# Refining a nanobody against holo-[acyl-carrier-protein] synthase

The target is bacterial holo-[acyl-carrier-protein] synthase: MIVGMGIDIVEVARVEALWRENPEAFTRRAFTDIEITYCTGRERPAQHLAARFAVKEAALKALGTGWAQGLGLRDVEVLRDEAGKPSLRLLGAAKTRADALGVTATHVSLSHTEHYACATVILEVR

The starting binder is a 119-residue nanobody: QVQLVESGGGLVQPGGSLRLSCAASGSTISFYAMGWYRQAPGEQRESVASMNFLGGTRYADSVKGRFTISRDNAKNTVALQMNSLKPEDTAVYYCHAQDHDGTRSSNYWGQGTQVTVSS

Predicted complex (target, then binder):
Amino acid sequence: MIVGMGIDIVEVARVEALWRENPEAFTRRAFTDIEITYCTGRERPAQHLAARFAVKEAALKALGTGWAQGLGLRDVEVLRDEAGKPSLRLLGAAKTRADALGVTATHVSLSHTEHYACATVILEVR
Amino acid sequence: QVQLVESGGGLVQPGGSLRLSCAASGSTISFYAMGWYRQAPGEQRESVASMNFLGGTRYADSVKGRFTISRDNAKNTVALQMNSLKPEDTAVYYCHAQDHDGTRSSNYWGQGTQVTVSS
């Protein structure tokens, strides 16, 4: 049973501009060390950062809380499984919210072009 | 620490428009999630509109198509343009800022500005 769904679209140029302006402030507010290590190891880091930002926003929308008290972008971590497929790890307040909803499975899909990244997140109770 | 001061509330007829403004001081809002909440007497405070620090927006279903949130980082302000106002939009409107800096989460609220939609 689907209990939440979210989608988000992010402009790559805005991500690149903020990241270049103050990379430490930007990364500290939005990304975990695992995510930064992965994205900055890619040829075009801003596209990958934008995609992960879109996943985080989509996940928070799916949990049914806007910028709800205590939920931050770092509470949603984007990982890769053994086949390289994106997956989610929910941490902190996001995990607590998901557990309260009875979430047992998460699904994510993301894509990007040079200019935009988008992501969808589906939360299930199986 | 950031301080938030709302302005632009008032009395307006149904179908009218108002523009709320929120002036931030003490810190820049460039990396803050900004938003507007409202609370009518006897009701819970509810989210109306929000904008993440990359400019992505969210709106309550009841205001989609009528309200627009915007920010101006150079002026350190956030605005809410409210069109096609209805009596059910009557509430105190609060500016909200949230900063998740590393593991720390901080929330800041303005004092609120009254919006009354009545003939």

The site includes a helical surface where the target's hydrophobic Val15, Leu18, Phe26, Phe53 and Leu73 lie among charged Arg14, Arg29, Glu57 and Lys61. A loop carrying Trp67 and Gly70 to Gly72 adjoins it. All three of the nanobody's binding loops, CDR1 to CDR3, touch the target. Residues are numbered sequentially along each chain.

All structures and binding outcomes here are computed, not measured. Each candidate is built on and compared with the reference, the best design so far.

## 1. F31I

F31I in CDR1 is predicted to weaken binding. The binder's Phe31 rests against target Leu18, Asn22, Ala25, Phe26 and Arg29. With isoleucine, the complex cannot be modelled reliably, so the new contacts are unknown. A side chain that branches close to the backbone may fit this patch poorly.

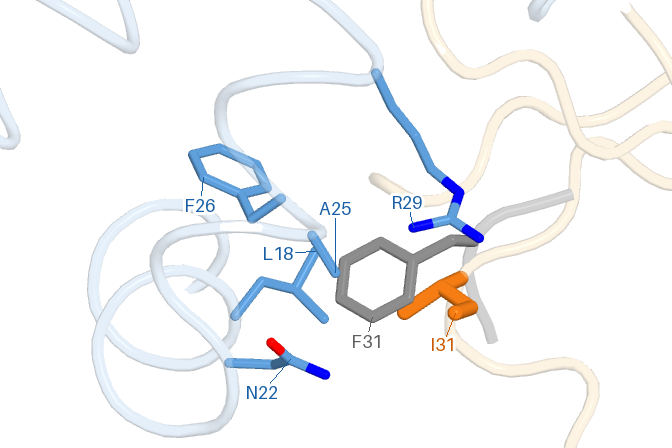
F31I beside target Leu18, Asn22, Ala25, Phe26 and Arg29, with the old side chain gray, the new one orange and target residues blue. Only one of the repeated predictions is pictured each time, with dashes for its possible hydrogen bonds; a bond that most other predictions lack is treated as absent in the text.

## 2. S50T, D99K and N107P

This candidate is expected to be a weaker binder. Ser50 in CDR2 and Asn107 in CDR3 have no consistent target contacts, while Asp99 in CDR3 forms a salt bridge with target Arg29. Lysine could be repelled there, and proline could restrict the loop. No dependable model of the complex emerges, however, and no single change can be blamed.

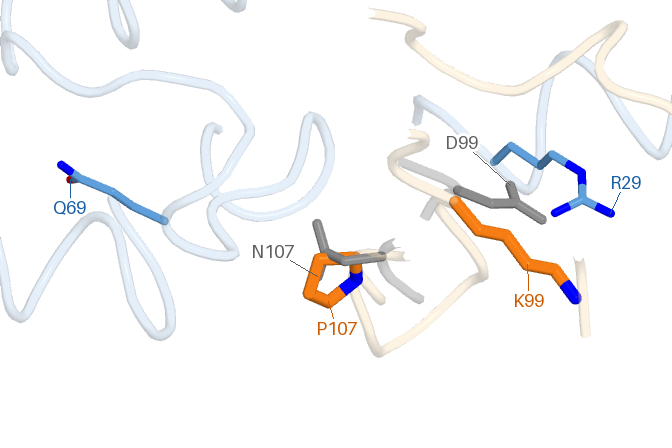
D99K and N107P with target Arg29 and Gln69.

## 3. L54W

L54W in CDR2 is predicted to be damaging. Leu54 fits against target Arg14, Val15, Leu18 and Phe53. Tryptophan keeps the backbone hydrogen bond to Arg14 but lies against target Phe53, Glu57 and Leu73, and binder Asn52 loses contact with that phenylalanine. The large ring seems unable to use leucine's niche, and a new hydrogen bond from binder Ser30 to target Glu21 does not compensate.

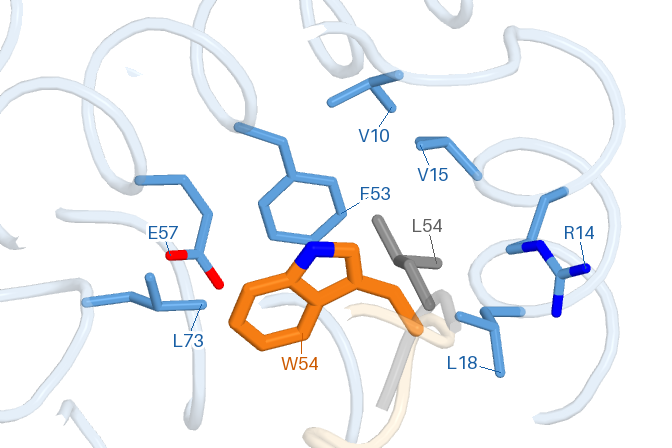
L54W among target Val10, Arg14, Val15, Leu18, Phe53, Glu57 and Leu73.

## 4. G55W

G55W in CDR2 is predicted to strengthen binding. Gly55 only grazes target Arg14, whereas tryptophan packs against it. An aromatic ring suits arginine's long chain and flat, charged tip, and this added surface probably outweighs the loss of binder Leu54's backbone hydrogen bond to Arg14. The candidate becomes the reference.

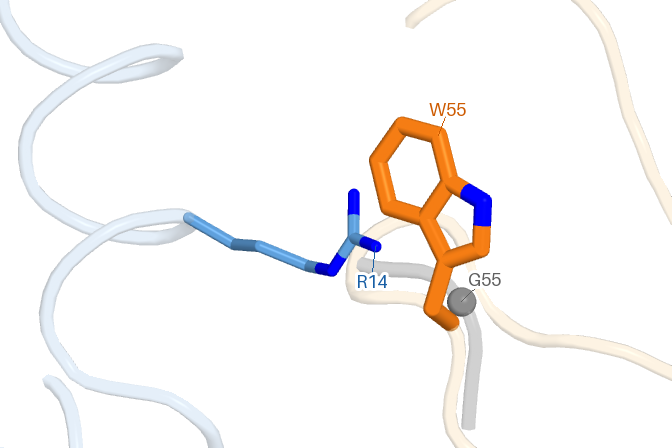
G55W beside target Arg14.

## 5. F53M

With F53M in CDR2, the nanobody is expected to be a stronger binder. Its Phe53 touches target Leu18, Phe26, Arg29, Phe53 and Leu73; methionine keeps only Leu18, Phe26 and Phe53. Binder Phe31 gains contact with Glu21, while Asn52 and His96 lose packing against target Glu57 and Ala68, respectively.

The contacts alone do not explain the gain, though flexible methionine may settle into this hydrophobic cluster more easily than a rigid ring. Met53 joins Trp55 in the reference.

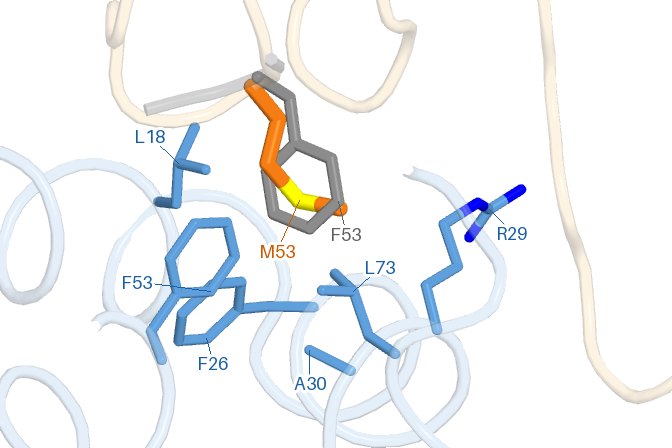
F53M among target Leu18, Phe26, Arg29, Ala30, Phe53 and Leu73.

## 6. S30Y, F31I and Y59W

Together, these changes are predicted to be severely damaging. In CDR1, Tyr30 trades serine's hydrogen bond to target Glu21 for bonds to Asn22 and Arg29, while Ile31 keeps none of phenylalanine's contacts. In CDR2, Trp59 loses tyrosine's light touch on target Trp67.

The binder shifts, bringing its Tyr32 against target Glu57, Trp67 and Leu73 and separating its Met53 from target Phe53. Losing the packing at position 31 is a plausible cause, since F31I also fares poorly alone.

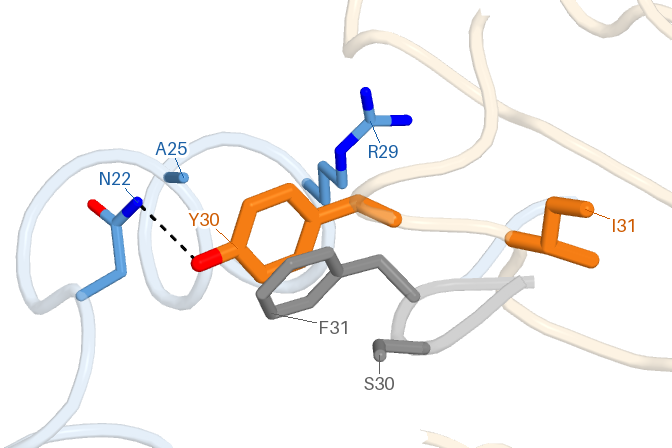
F31I and S30Y near target Asn22, Ala25 and Arg29, with the old binder superimposed on the new pose.

## 7. F31R

F31R is expected to give a much weaker binder. Phenylalanine's broad contact dwindles to a brush with target Asn22 and Arg29. The binder also loses hydrogen bonds from Ser30 to Glu21 and from His100 to the Leu71 backbone, although its Tyr37 gains one to the Trp67 backbone. A positive charge probably suits neither the hydrophobic patch nor the neighboring Arg29.

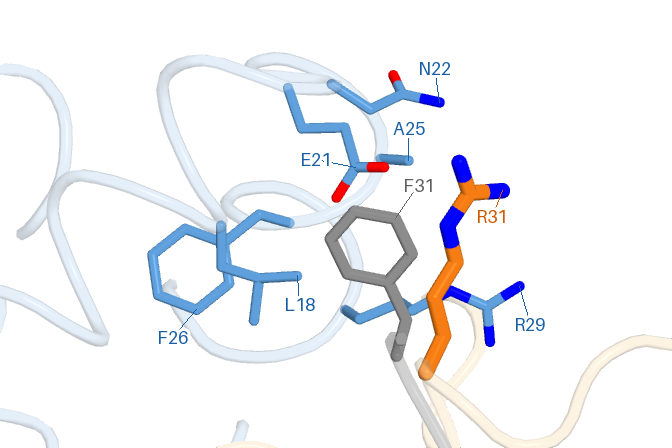
F31R beside target Leu18, Glu21, Asn22, Ala25, Phe26 and Arg29.

## 8. F31L, Y59L and D99N

This combination is predicted to be advantageous. Leu31 keeps all of phenylalanine's partners except Glu21 and adds a backbone hydrogen bond to target Arg29. Asn99 replaces aspartate's salt bridge to Arg29 with another backbone hydrogen bond, while Leu59 has no regular target contact. Elsewhere, binder Gln98 bonds to the Trp67 backbone and His100 meets Leu73, but the Ser30 bond to Glu21 and the Asp101 salt bridge to Arg28 disappear.

Leucine branches farther from the backbone than isoleucine, which may let it fit the patch, but this candidate cannot apportion the credit. All three changes enter the reference.

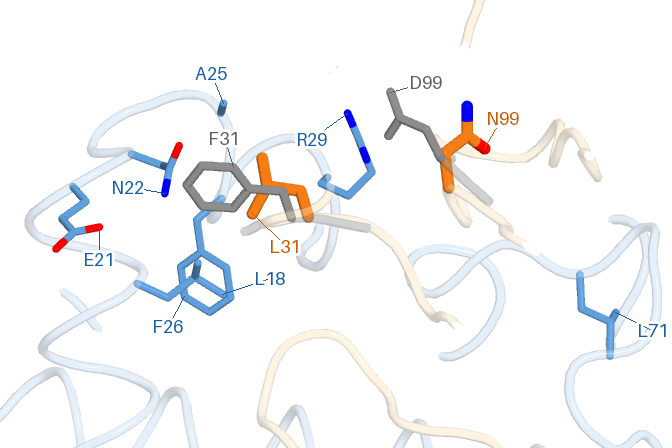
F31L and D99N with target Leu18, Glu21, Asn22, Ala25, Phe26, Arg29 and Leu71.

## 9. M53F

The reversal M53F is predicted to weaken binding greatly. Phenylalanine again reaches target Arg29 and Leu73 in addition to methionine's partners, while binder Leu31 loses Asn22. The ring may crowd the nearby CDR1, although the contacts hardly account for so large an effect. Methionine is now favored in two backgrounds, despite touching less of the target.

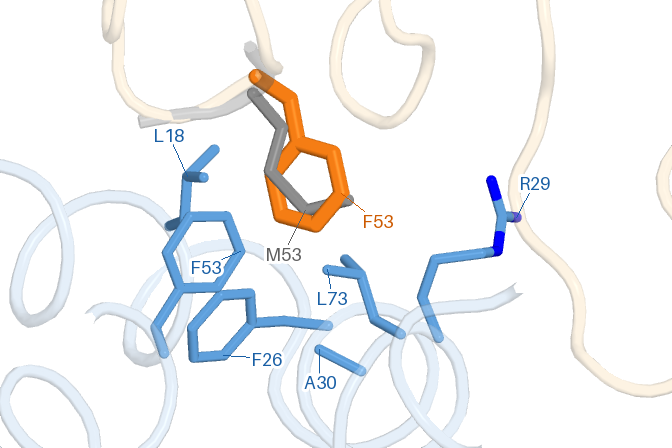
M53F among target Leu18, Phe26, Arg29, Ala30, Phe53 and Leu73.

## 10. L31W, N99D and H100R

This candidate is expected to be a far weaker binder. Trp31 covers leucine's patch plus Glu21 but lacks the backbone hydrogen bond to target Arg29. In CDR3, Asp99 restores the salt bridge to Arg29, and Arg100 leaves histidine's partner Leu73 for Gly70, Leu71 and Gly72. Binder Asp101 and Gly102 also regain bonds to Arg28. These extra polar contacts may be outweighed by poorer fit at positions 31 or 100.

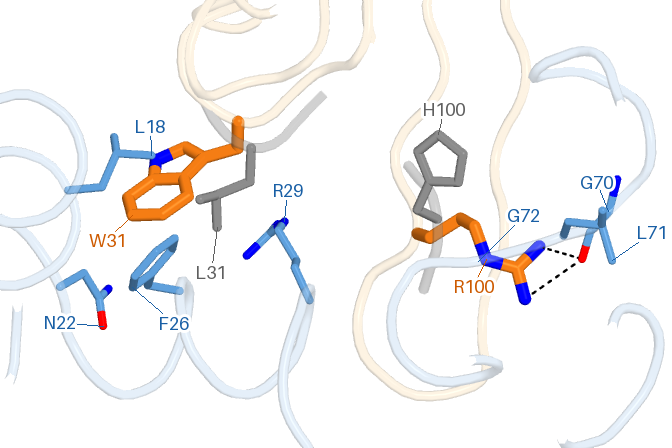
L31W and H100R with target Leu18, Asn22, Phe26, Arg29, Gly70, Leu71 and Gly72.

## 11. L31Y, S50T and N99S

These changes are predicted to be damaging. Tyr31 hydrogen-bonds to the target's Leu18 backbone but loses Asn22 and the backbone bond to Arg29. Thr50 still touches target Trp67, without the hydrogen bond that serine makes in the reference. Ser99 loses its hold on Arg29. Each change gives up a hydrogen bond, so any of them could contribute.

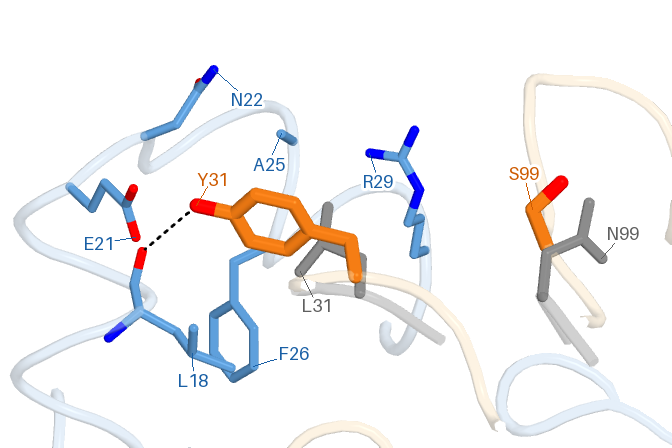
L31Y and N99S with target Leu18, Glu21, Asn22, Ala25, Phe26 and Arg29.

## 12. H100R

On its own, H100R is predicted to weaken binding. Arginine keeps histidine's contact with target Leu73 and adds a salt bridge to Glu57, so the contacts offer no clear explanation. Binder Asn52 and Arg58 already engage Glu57, and another partner may not repay the cost of confining a long, charged side chain.

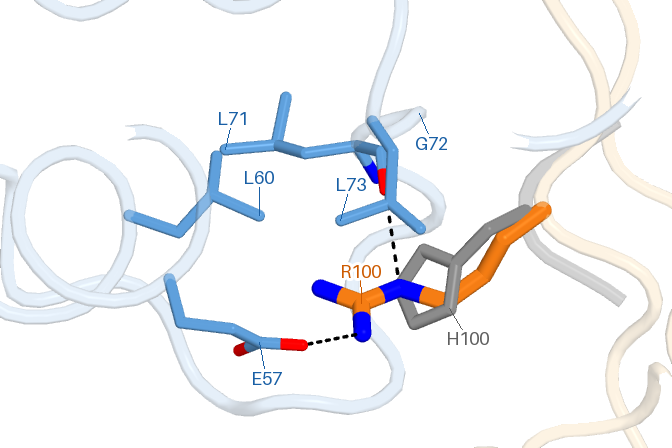
H100R near target Glu57, Leu60, Leu71, Gly72 and Leu73.

## 13. L31W, M53F and R58E

The resulting nanobody is expected to be a much weaker binder. Trp31 retains leucine's packing but not its backbone bond to target Arg29, and binder Phe53 adds contact with Leu73. In CDR2, Glu58 exchanges arginine's salt bridge to target Glu57 for one to Lys61 and loses Trp67. Because M53F alone carries a large predicted penalty, the effect of the charge reversal remains unclear.

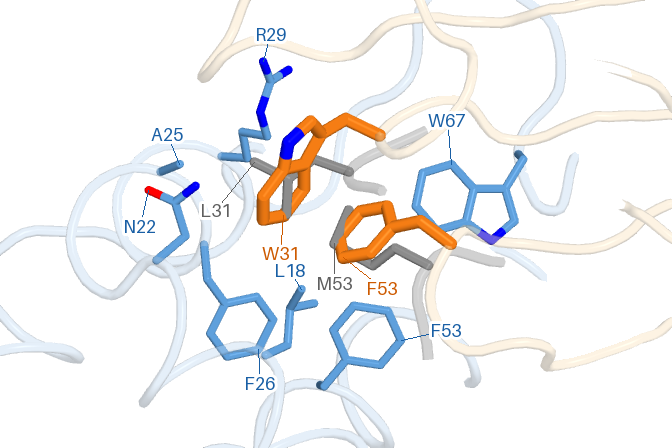
L31W and M53F with target Leu18, Asn22, Ala25, Phe26, Arg29, Phe53 and Trp67.

## 14. N99D

N99D is predicted to be tolerated, leaving binding about the same. Aspartate forms a salt bridge with target Arg29, while the backbone hydrogen bonds from binder positions 99 and 31 to that arginine vanish. The two arrangements appear equivalent, which suggests that candidate 8 owes its gain to F31L, Y59L or both. The reference keeps Asn99.

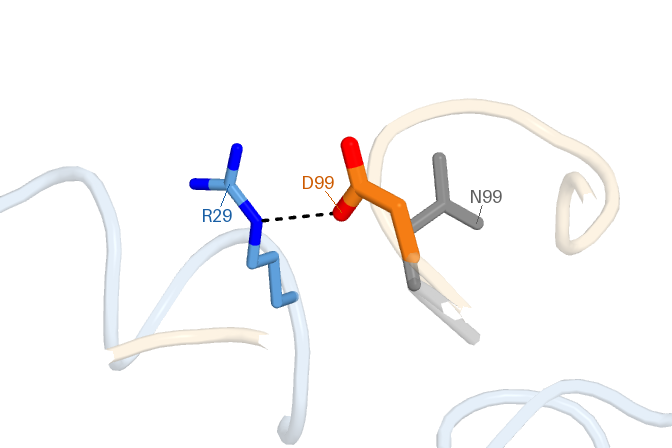
N99D beside target Arg29.

## 15. N52R

N52R in CDR2 is predicted to be highly damaging. Asn52 lies against target Phe53 and Glu57 and hydrogen-bonds to the glutamate. Arginine might seem a natural partner for that acid, yet it yields no trustworthy model of the complex. The space may simply be too tight for it.

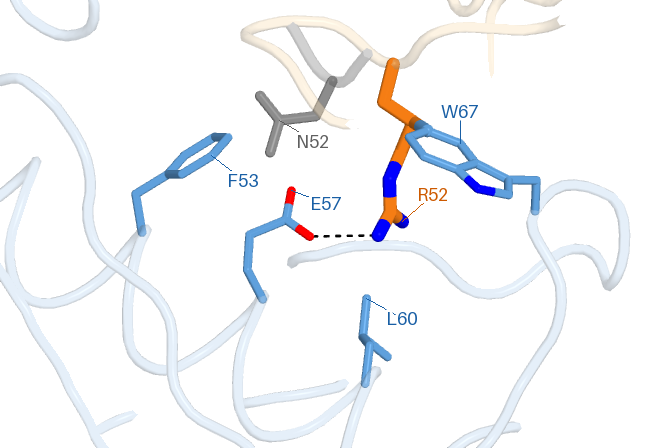
N52R near target Phe53, Glu57, Leu60 and Trp67.

## What the target wants from a binder

The best design is candidate 8, carrying F31L, F53M, G55W, Y59L and D99N: QVQLVESGGGLVQPGGSLRLSCAASGSTISLYAMGWYRQAPGEQRESVASMNMLWGTRLADSVKGRFTISRDNAKNTVALQMNSLKPEDTAVYYCHAQNHDGTRSSNYWGQGTQVTVSS

It is expected to be a much stronger binder than the starting nanobody, and its interface is modelled with confidence.

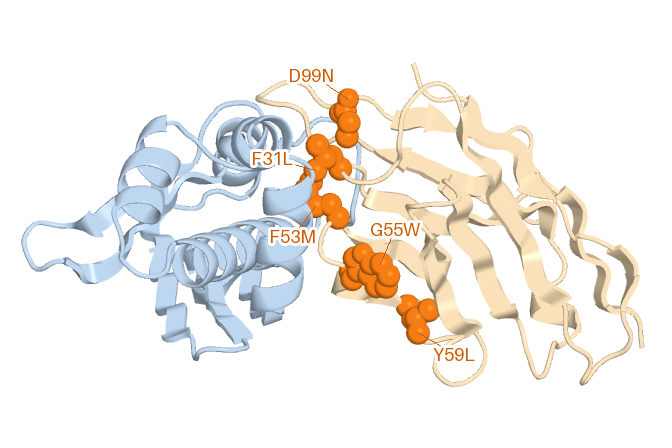
The final complex, with the target pale blue, the binder pale orange and the changed side chains as orange spheres.

The predictions favor moderately sized hydrophobic side chains around the target's Leu18, Phe26 and Phe53: leucine at binder position 31, methionine at 53 and leucine at 54. They favor a large ring at 55, against target Arg14. Leu59 is retained, but its own contribution is unknown.

Around this core, the preferred design keeps compact Asn52 and charged Arg58 on target Glu57, His100 on Leu73, and Ser50 and Gln98 hydrogen-bonded to Trp67. Asparagine and aspartate serve about equally at 99, facing Arg29.

The predictions argue against isoleucine or arginine at 31, phenylalanine at 53, tryptophan at 54, and arginine at 52 or 100. Tryptophan and tyrosine at 31 also look unpromising, though they appear only alongside other changes. On this surface, fit seems to matter more than added contacts or salt bridges.